# Nanobody variants against a putative pterin-4-alpha-carbinolamine dehydratase

Target, a putative pterin-4-alpha-carbinolamine dehydratase from Flavobacteriales: MISNKKCIPCQGGIPPLKNKEINLLMKQLEVGWGVYESKEIRKEYLFTKYTDAIIFTNKIAELSEKESHHPFIHIDYKKVTIILFTHKINGLHENDFILASKCDLIFKSLTKNSE

Starting nanobody, numbered sequentially along its chain: QVQLQESGGGLVQAGGSLRLSCAASERTSRIGTAGWFRQGPGKEREFAAAISLGGDGTYYADSVKGRFTISRDNDKNTVYLQMNSLKPDDTAVYYCAATNYQVDYNSDFEEMLDYWGQGTQVTVSS

Folding the sequences together gives this model.
């Protein structure tokens, strides 16, 4: 479970993940994540209530501080877009996928709907 | 595990039309991004068309643009390639390939596709 891993500091000067590595890590994420320009991953989270979108954002911020890895967070009313990449290597690192998987867990915990 | 199956190939006269279908085997795996590739006699496999679920984007090789149309039916988890105005040079084995997440079209596109069909033969006679 990639969600059980912890982000580690990324050394500059190492190459970003290659396409085969990205492919394997993408299979460990929930549906809805996409790869863009082979350099970042993105997912849009949709909420029925604006306040839940804000709560989600705050929980992502707490996670990001704990892991020392910070996504770009875009809030458009009830939609929150998470964009992850690693600036130091201008591309994707395992940390991006670790954080992505934890974002999905937070979303699941907040959006348990009565079925 | 996603398995892809192509169908709709066959023999057709020049100027004719065929529609290829590519179906994903299982409901637990969605086609996120798909493409069609072809390999003619004595040639390397080449890109023909691609479609992305999330972006509504379609992309075509110059050799087929205006004649081929890629589309999808999300309810059937199926991707189609409508081939019109077929030429003898379109003779090839056509392969469907896909992955279950969104990938934008770029130079690495083919490498990002995980699942490949076995191919269907299209033969265009004069």
């Amino acid at each position: 479970m990639i969600s059980n891993k912890k982000c580690i500091p990324c050394q500059g000067g190492i190459p970003p993940l290659k396409n085969k590595e990205i492919n394997l890590l993408m299979k460990q994420l929930e549906v809805g994540w996409g790869v863009y320009e082979s350099k970042e991953i993105r997912k849009e989270y949709l909420f029925t209530k604006y306040t839940d979108a804000i709560i989600f954002t705050n929980k992502i911020a707490e996670l990001s501080e704990k892991e020392s890895h910070h996504p770009f967070i875009h809030i458009d009313y009830k939609k929150v877009t998470i964009i992850l990449f690693t600036h130091k290597i201008n591309g994707l690192h395992e940390n991006d996928f670790i954080l992505a998987s934890k974002c999905d867990l937070i979303f699941k915990s907040l959006t348990k709907n009565s079925e | 595990q996603v398995q892809l199956q192509e169908s709709g190939g066959g023999l057709v006269q020049a100027g004719g039309s065929l529609r290829l279908s590519c179906a994903a085997s299982e409901r637990t795996s969605r086609i996120g991004t798909a493409g069609w590739f072809r390999q003619g006699p004595g040639k390397e496999r080449e890109f023909a068309a691609a479609i992305s679920l999330g972006g509504d984007g379609t992309y075509y090789a110059d050799s087929v643009k205006g004649r081929f149309t890629i589309s999808r039916d999300n309810d059937k988890n199926t991707v189609y390639l409508q081939m019109n105005s077929l030429k003898p040079d379109d003779t090839a084995v056509y392969y469907c390939a896909a992955t279950n997440y969104q990938v934008d079209y770029n130079s690495d596109f083919e490498e990002m596709l995980d699942y490949w069909g076995q191919g269907t033969q299209v033969t265009v006679s004069s």

Every structure and binding effect described here is a computational prediction, not a measurement.

## CDR3 along the target's strand and helix

What does D104V do in the binder's CDR3 loop? Predicted binding is about the same, so the parent sequence stays. Valine keeps the backbone hydrogen bond to target Val35 and the packing on Tyr36. It removes a like charge near Glu37 but loses a hydrogen bond to that residue's backbone, and these effects may cancel.

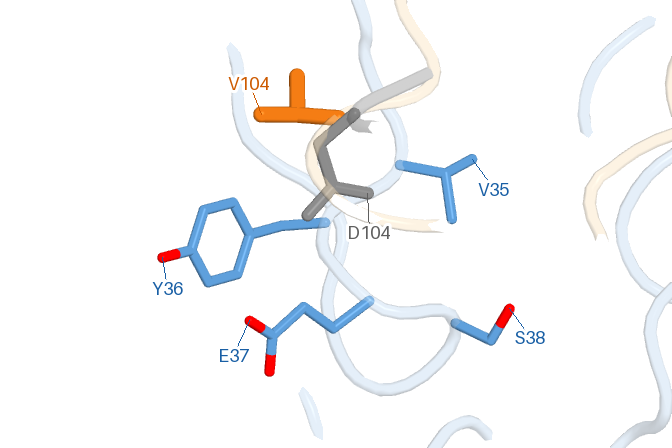
D104V beside target Val35, Tyr36, Glu37 and Ser38, with the old side chain gray, the new one orange and target residues blue. These views use one predicted model apiece and draw its polar contacts as dashes; the discussion ignores those that don't recur across predictions.

How do Y101R, D104S and D114W fare together? Predicted binding is much weaker, and no reliable complex emerges. The mutations replace Tyr101, which touches target Asn23, Met26 and Val35, and Asp114, which forms a salt bridge with target Lys27, as well as Asp104. No single change can be blamed.

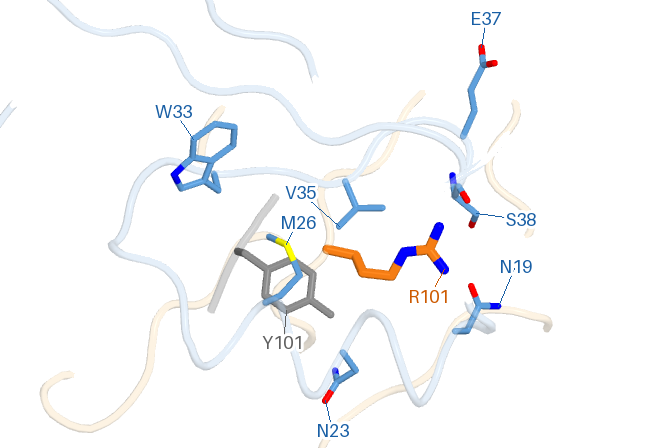
Y101R, overlaid on the parent's pose, with target Asn19, Asn23, Met26, Trp33, Val35, Glu37 and Ser38.

What about Y101L alone? It is computed to be highly unfavorable, again leaving the binder's placement uncertain. Tyrosine both packs on target Met26 and Val35 and hydrogen-bonds to Asn23. Leucine is hydrophobic but lacks the ring and hydroxyl, which suggests that this site needs more than a nonpolar filler.

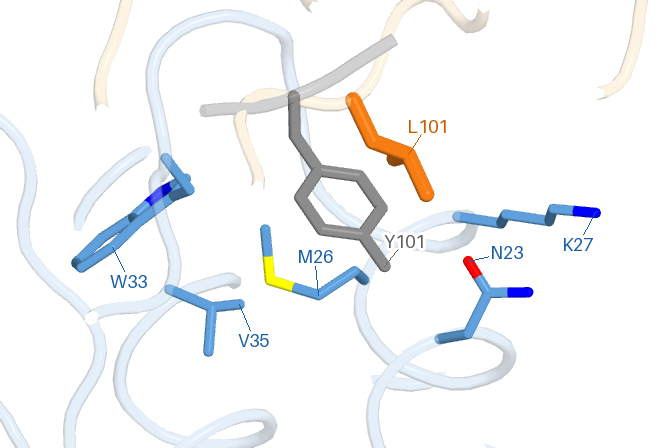
Y101L with target Asn23, Met26, Lys27, Trp33 and Val35.

What follows from shortening an acidic side chain with E111D? Predicted binding is stronger, and this variant becomes the parent sequence. Glu111 hydrogen-bonds to target Asn19, whereas Asp111 rests against Lys20, plausibly a good neighbor for a negative charge. The loop's other contacts also shift: binder Val103 now packs on target Val35, and binder Asn106 bonds to Asn19.

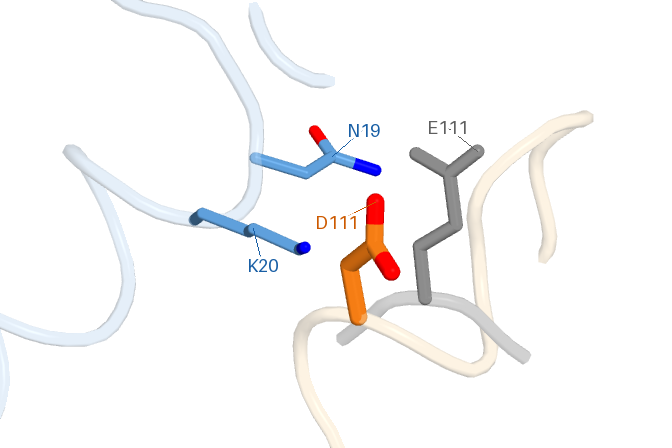
E111D with target Asn19 and Lys20.

How does Q102V affect the pairing with the target's strand? The mutation is computed to be favorable and joins E111D in the parent sequence. Both residues make a backbone hydrogen bond with target Val35 and pack on Tyr36, so the contacts do not explain the gain. Valine's preference for extended backbone shapes may help.

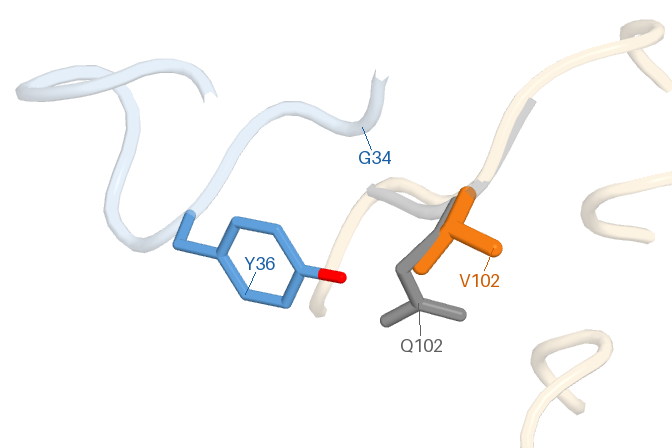
Q102V with target Gly34 and Tyr36.

What happens when T99N, F109M and D114E are combined? Predicted binding is much weaker. Glu114 keeps the salt bridge to target Lys27 but loses aspartate's hydrogen bond to Asn23. Position 99 still only grazes Asn23, and position 109 loses its faint touch on target Asn19. The lost hydrogen bond is a possible cause, but this variant cannot separate the mutations.

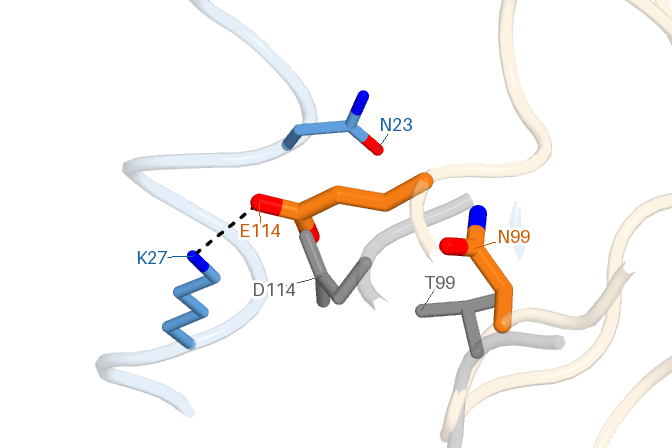
D114E and T99N with target Asn23 and Lys27.

What does an extra carbon do in V103L? It is computed to be very unfavorable. Leucine still packs on target Val35, but binder Asn106 and Asp108 lose hydrogen bonds to Asn19, and Asp111 leaves Lys20. The larger side chain may push the rest of the loop out of position.

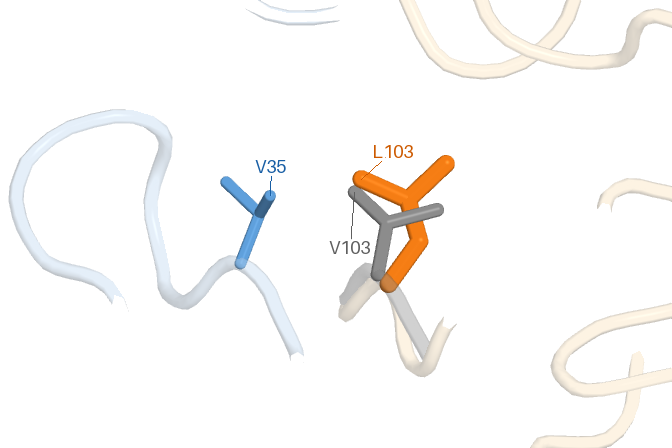
V103L with target Val35.

How does T99Q play out at the interface's edge? Predicted binding is weaker. Glutamine, like threonine, only brushes target Asn23. However, binder Val103 loses its packing and Asn106 its bonds to target Asn19 and Ser38, while Asp108 and Asp111 gain contacts. Position 99 seems to act indirectly, through the loop's shape.

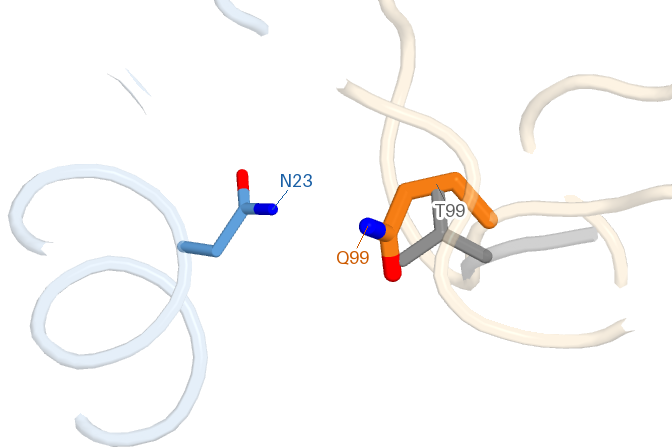
T99Q with target Asn23.

What does an aromatic ring bring in D104Y? The mutation is computed to be unfavorable. Tyrosine keeps the contacts with target Val35 and Tyr36, packs on Glu37 and pairs with its backbone. Yet binder Val102 and Val103 both lose their packing on the strand, so the local gain apparently comes at its neighbors' expense.

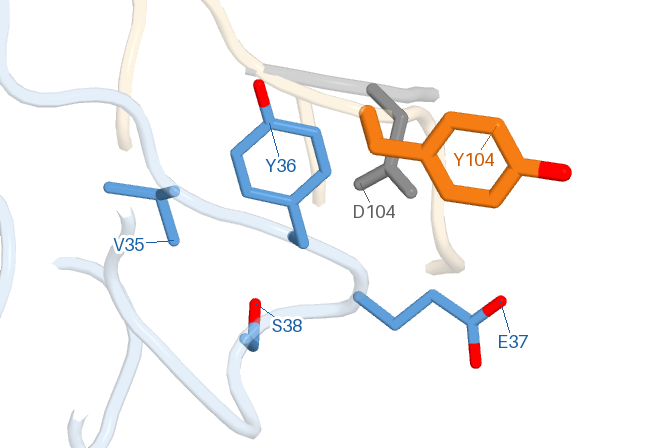
D104Y with target Val35, Tyr36, Glu37 and Ser38.

How does V102L compare with its parent? Predicted binding is much weaker. Leucine adds a backbone hydrogen bond to target Trp33 and packs on Gly34 instead of Tyr36, while binder Val103 and Asn106 lose contacts. Glutamine and valine both rest on Tyr36, so the shift away from that ring may be the problem.

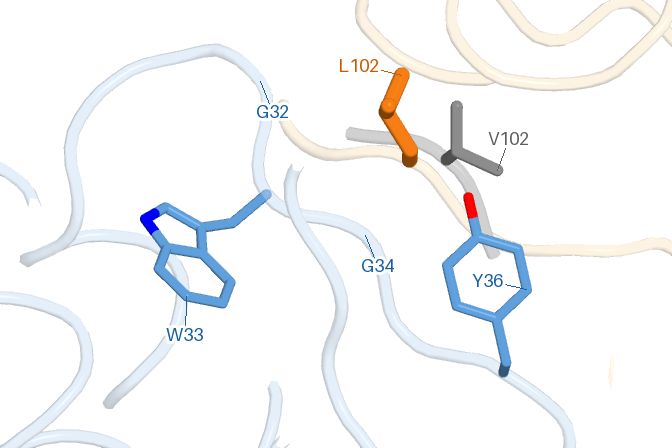
V102L with target Gly32, Trp33, Gly34 and Tyr36.

## The binder's aspartates and hydrophobic contacts

What results from D104M, D111W and D114H together? The set is computed to be highly unfavorable and yields no dependable binding geometry. It removes three aspartates, including those beside target Lys20 and Lys27. Lost charge complementarity and added bulk are both plausible causes, and neither is isolated.

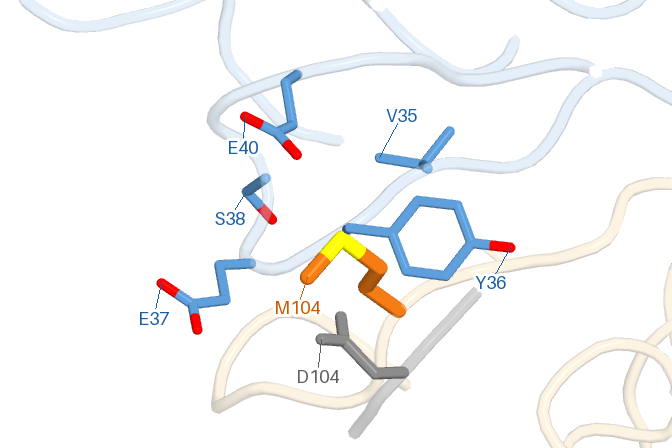
D104M, overlaid on the parent's pose, with target Val35, Tyr36, Glu37, Ser38 and Glu40.

What if D111N removes a charge while keeping the size? Predicted binding is much weaker. Asparagine leaves target Lys20 and finds no lasting partner, and binder Val103 and Asn106 lose contacts too. Since aspartate also outperforms glutamate here, the position appears to need both a negative charge and a short reach.

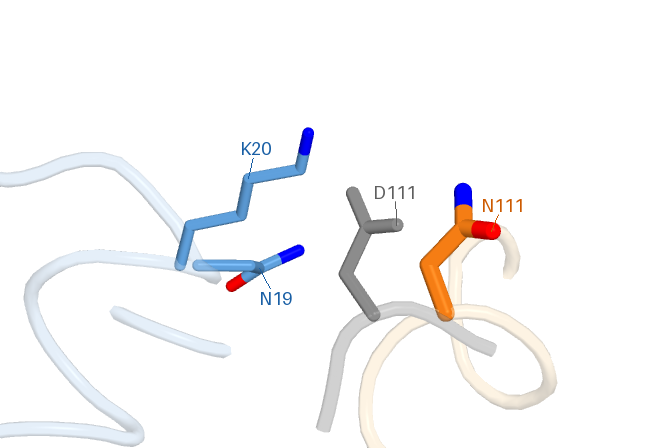
D111N with target Asn19 and Lys20.

What is the effect of V103P? It is computed to be very unfavorable, with no well-defined complex. The parent's valine packs on target Val35 and lies between two residues that pair with Val35's backbone. Proline restricts backbone angles and lacks an amide hydrogen, so it probably distorts this segment.

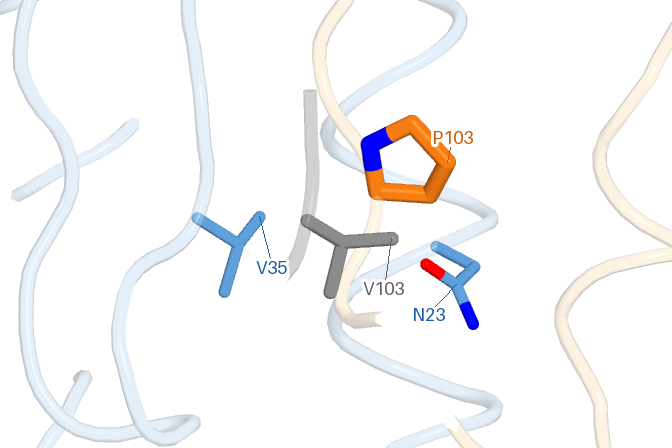
V103P with target Asn23 and Val35.

How does the polar substitution M112Q fare? Predicted binding is much weaker, and the binder cannot be placed with confidence. Methionine packs on target Asn19, Ile22 and Val35, spanning helix and strand. Glutamine is similar in length, but its amide is probably a poor match for this largely hydrophobic patch.

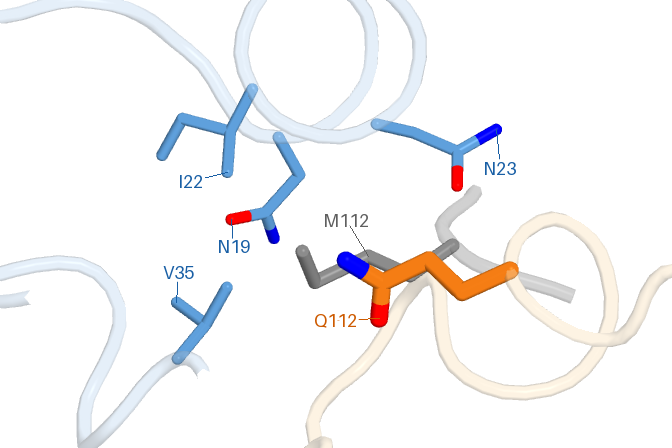
M112Q with target Asn19, Ile22, Asn23 and Val35.

What do N106S, S107P and M112F do as a group? Predicted binding is stronger, and all three enter the parent sequence. Ser106 keeps the hydrogen bond to target Ser38 but gives up the one to Asn19. Pro107 gains a backbone bond to Asn19, where serine had no stable contact. Phe112 covers the same target residues as methionine. A stiffer loop or a better-filled patch could contribute, but the credit belongs to the set.

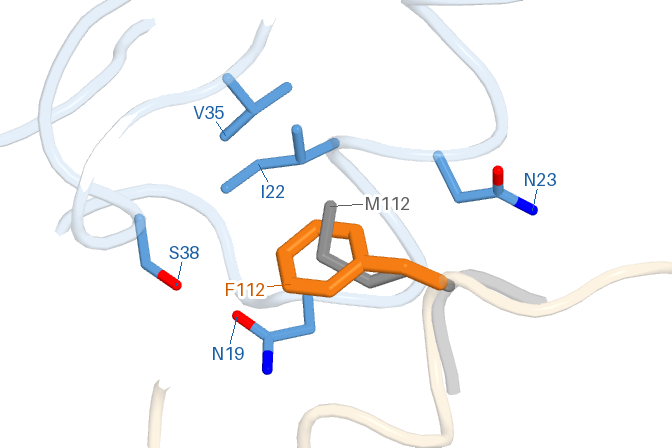
M112F with target Asn19, Ile22, Asn23, Val35 and Ser38.

## Beside target Glu37, Asn23 and Asn19

What does a neutral amide do in D104Q? The mutation is computed to be unfavorable. Glutamine removes the like charge near target Glu37 and keeps the bond to its backbone, but no longer packs on it. Binder Val103, Ser106 and Pro107 also lose contacts. With valine neutral in effect and tyrosine unfavorable on earlier parents, compactness seems to matter more here than charge.

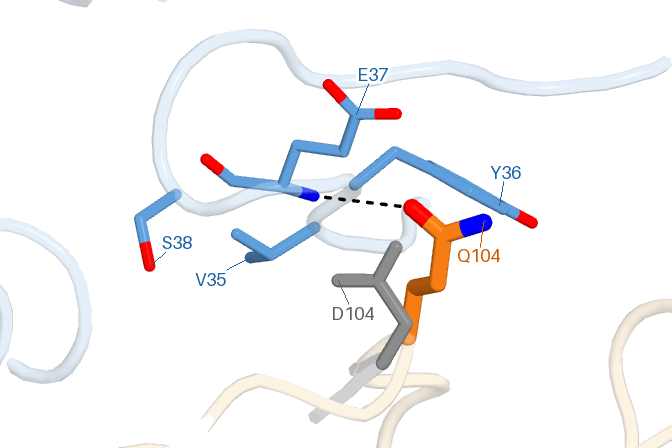
D104Q with target Val35, Tyr36, Glu37 and Ser38.

What about T99V, which swaps a hydroxyl for a methyl? Predicted binding is essentially unchanged, and the parent keeps threonine. Valine likewise just skims target Asn23, while binder Phe112 gains a backbone bond to that residue. Given glutamine's result, a small, branched shape probably matters more than the hydroxyl.

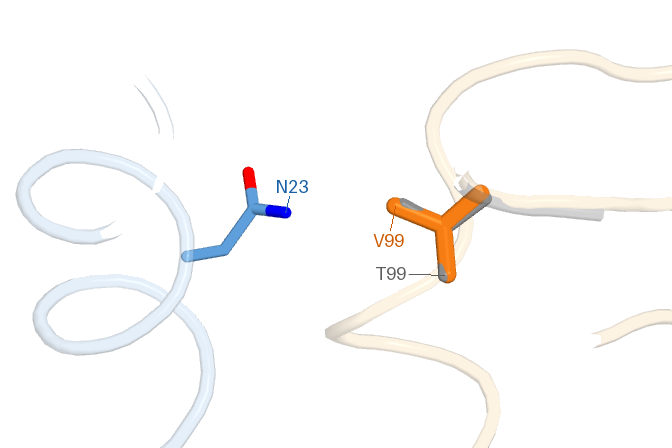
T99V with target Asn23.

How does F109M behave on its own? Predicted binding is weaker. Phenylalanine only grazes target Asn19, and methionine makes no persistent target contact. Even so, binder Val103, Ser106 and Pro107 lose their contacts, suggesting that the ring supports the loop from within.

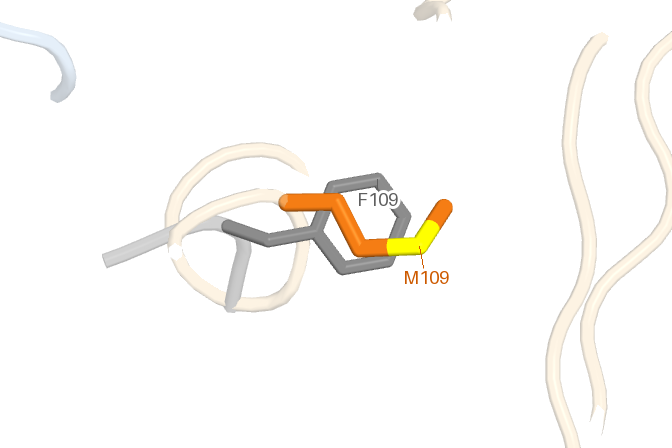
F109M, with no target residue close enough to be drawn.

## What this target wants from a binder

The best design carries Q102V, N106S, S107P, E111D and M112F. Its modelled interface is confident, and its predicted binding is much stronger than that of the starting nanobody.

Final sequence: QVQLQESGGGLVQAGGSLRLSCAASERTSRIGTAGWFRQGPGKEREFAAAISLGGDGTYYADSVKGRFTISRDNDKNTVYLQMNSLKPDDTAVYYCAATNYVVDYSPDFEDFLDYWGQGTQVTVSS

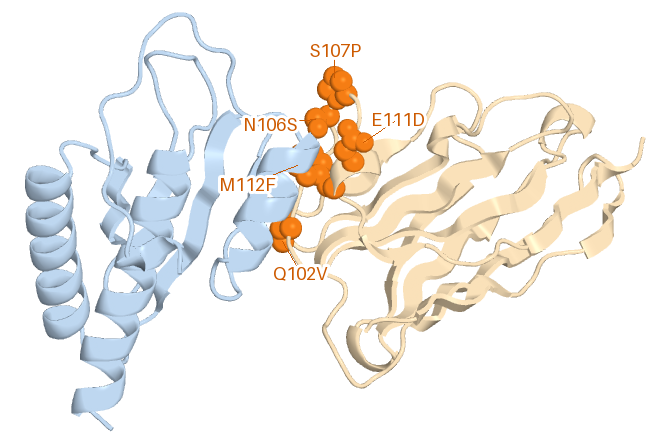
The final complex, with the target pale blue, the binder pale orange and side chains that differ from the start as orange spheres.

The predictions favor a CDR3 that pairs with the target's strand while covering the nearby helix. Along the strand, they favor compact valines at binder positions 102 and 103 and a small residue at 104, with the backbones of 102 and 104 bonded to target Val35. Between strand and helix, they favor Tyr101 against target Asn23, Met26 and Val35, and a large hydrophobic residue at 112 against Asn19, Ile22 and Val35.

Short acidic side chains suit the target's lysines: Asp111 beside Lys20 and Asp114 paired with Lys27, though 114 is never varied alone. Binder Ser106 and the backbones of Pro107 and Asp108 supply hydrogen bonds to target Ser38 and Asn19. A small, branched residue at 99 and phenylalanine at 109 appear to support the loop.

The predictions disfavor leucine at 101, 102 or 103, proline at 103, longer side chains at 99 or 104, loss of the charge at 111 and a polar residue at 112. They also caution against judging a mutation by its own contacts, since a new one can cost others along the loop.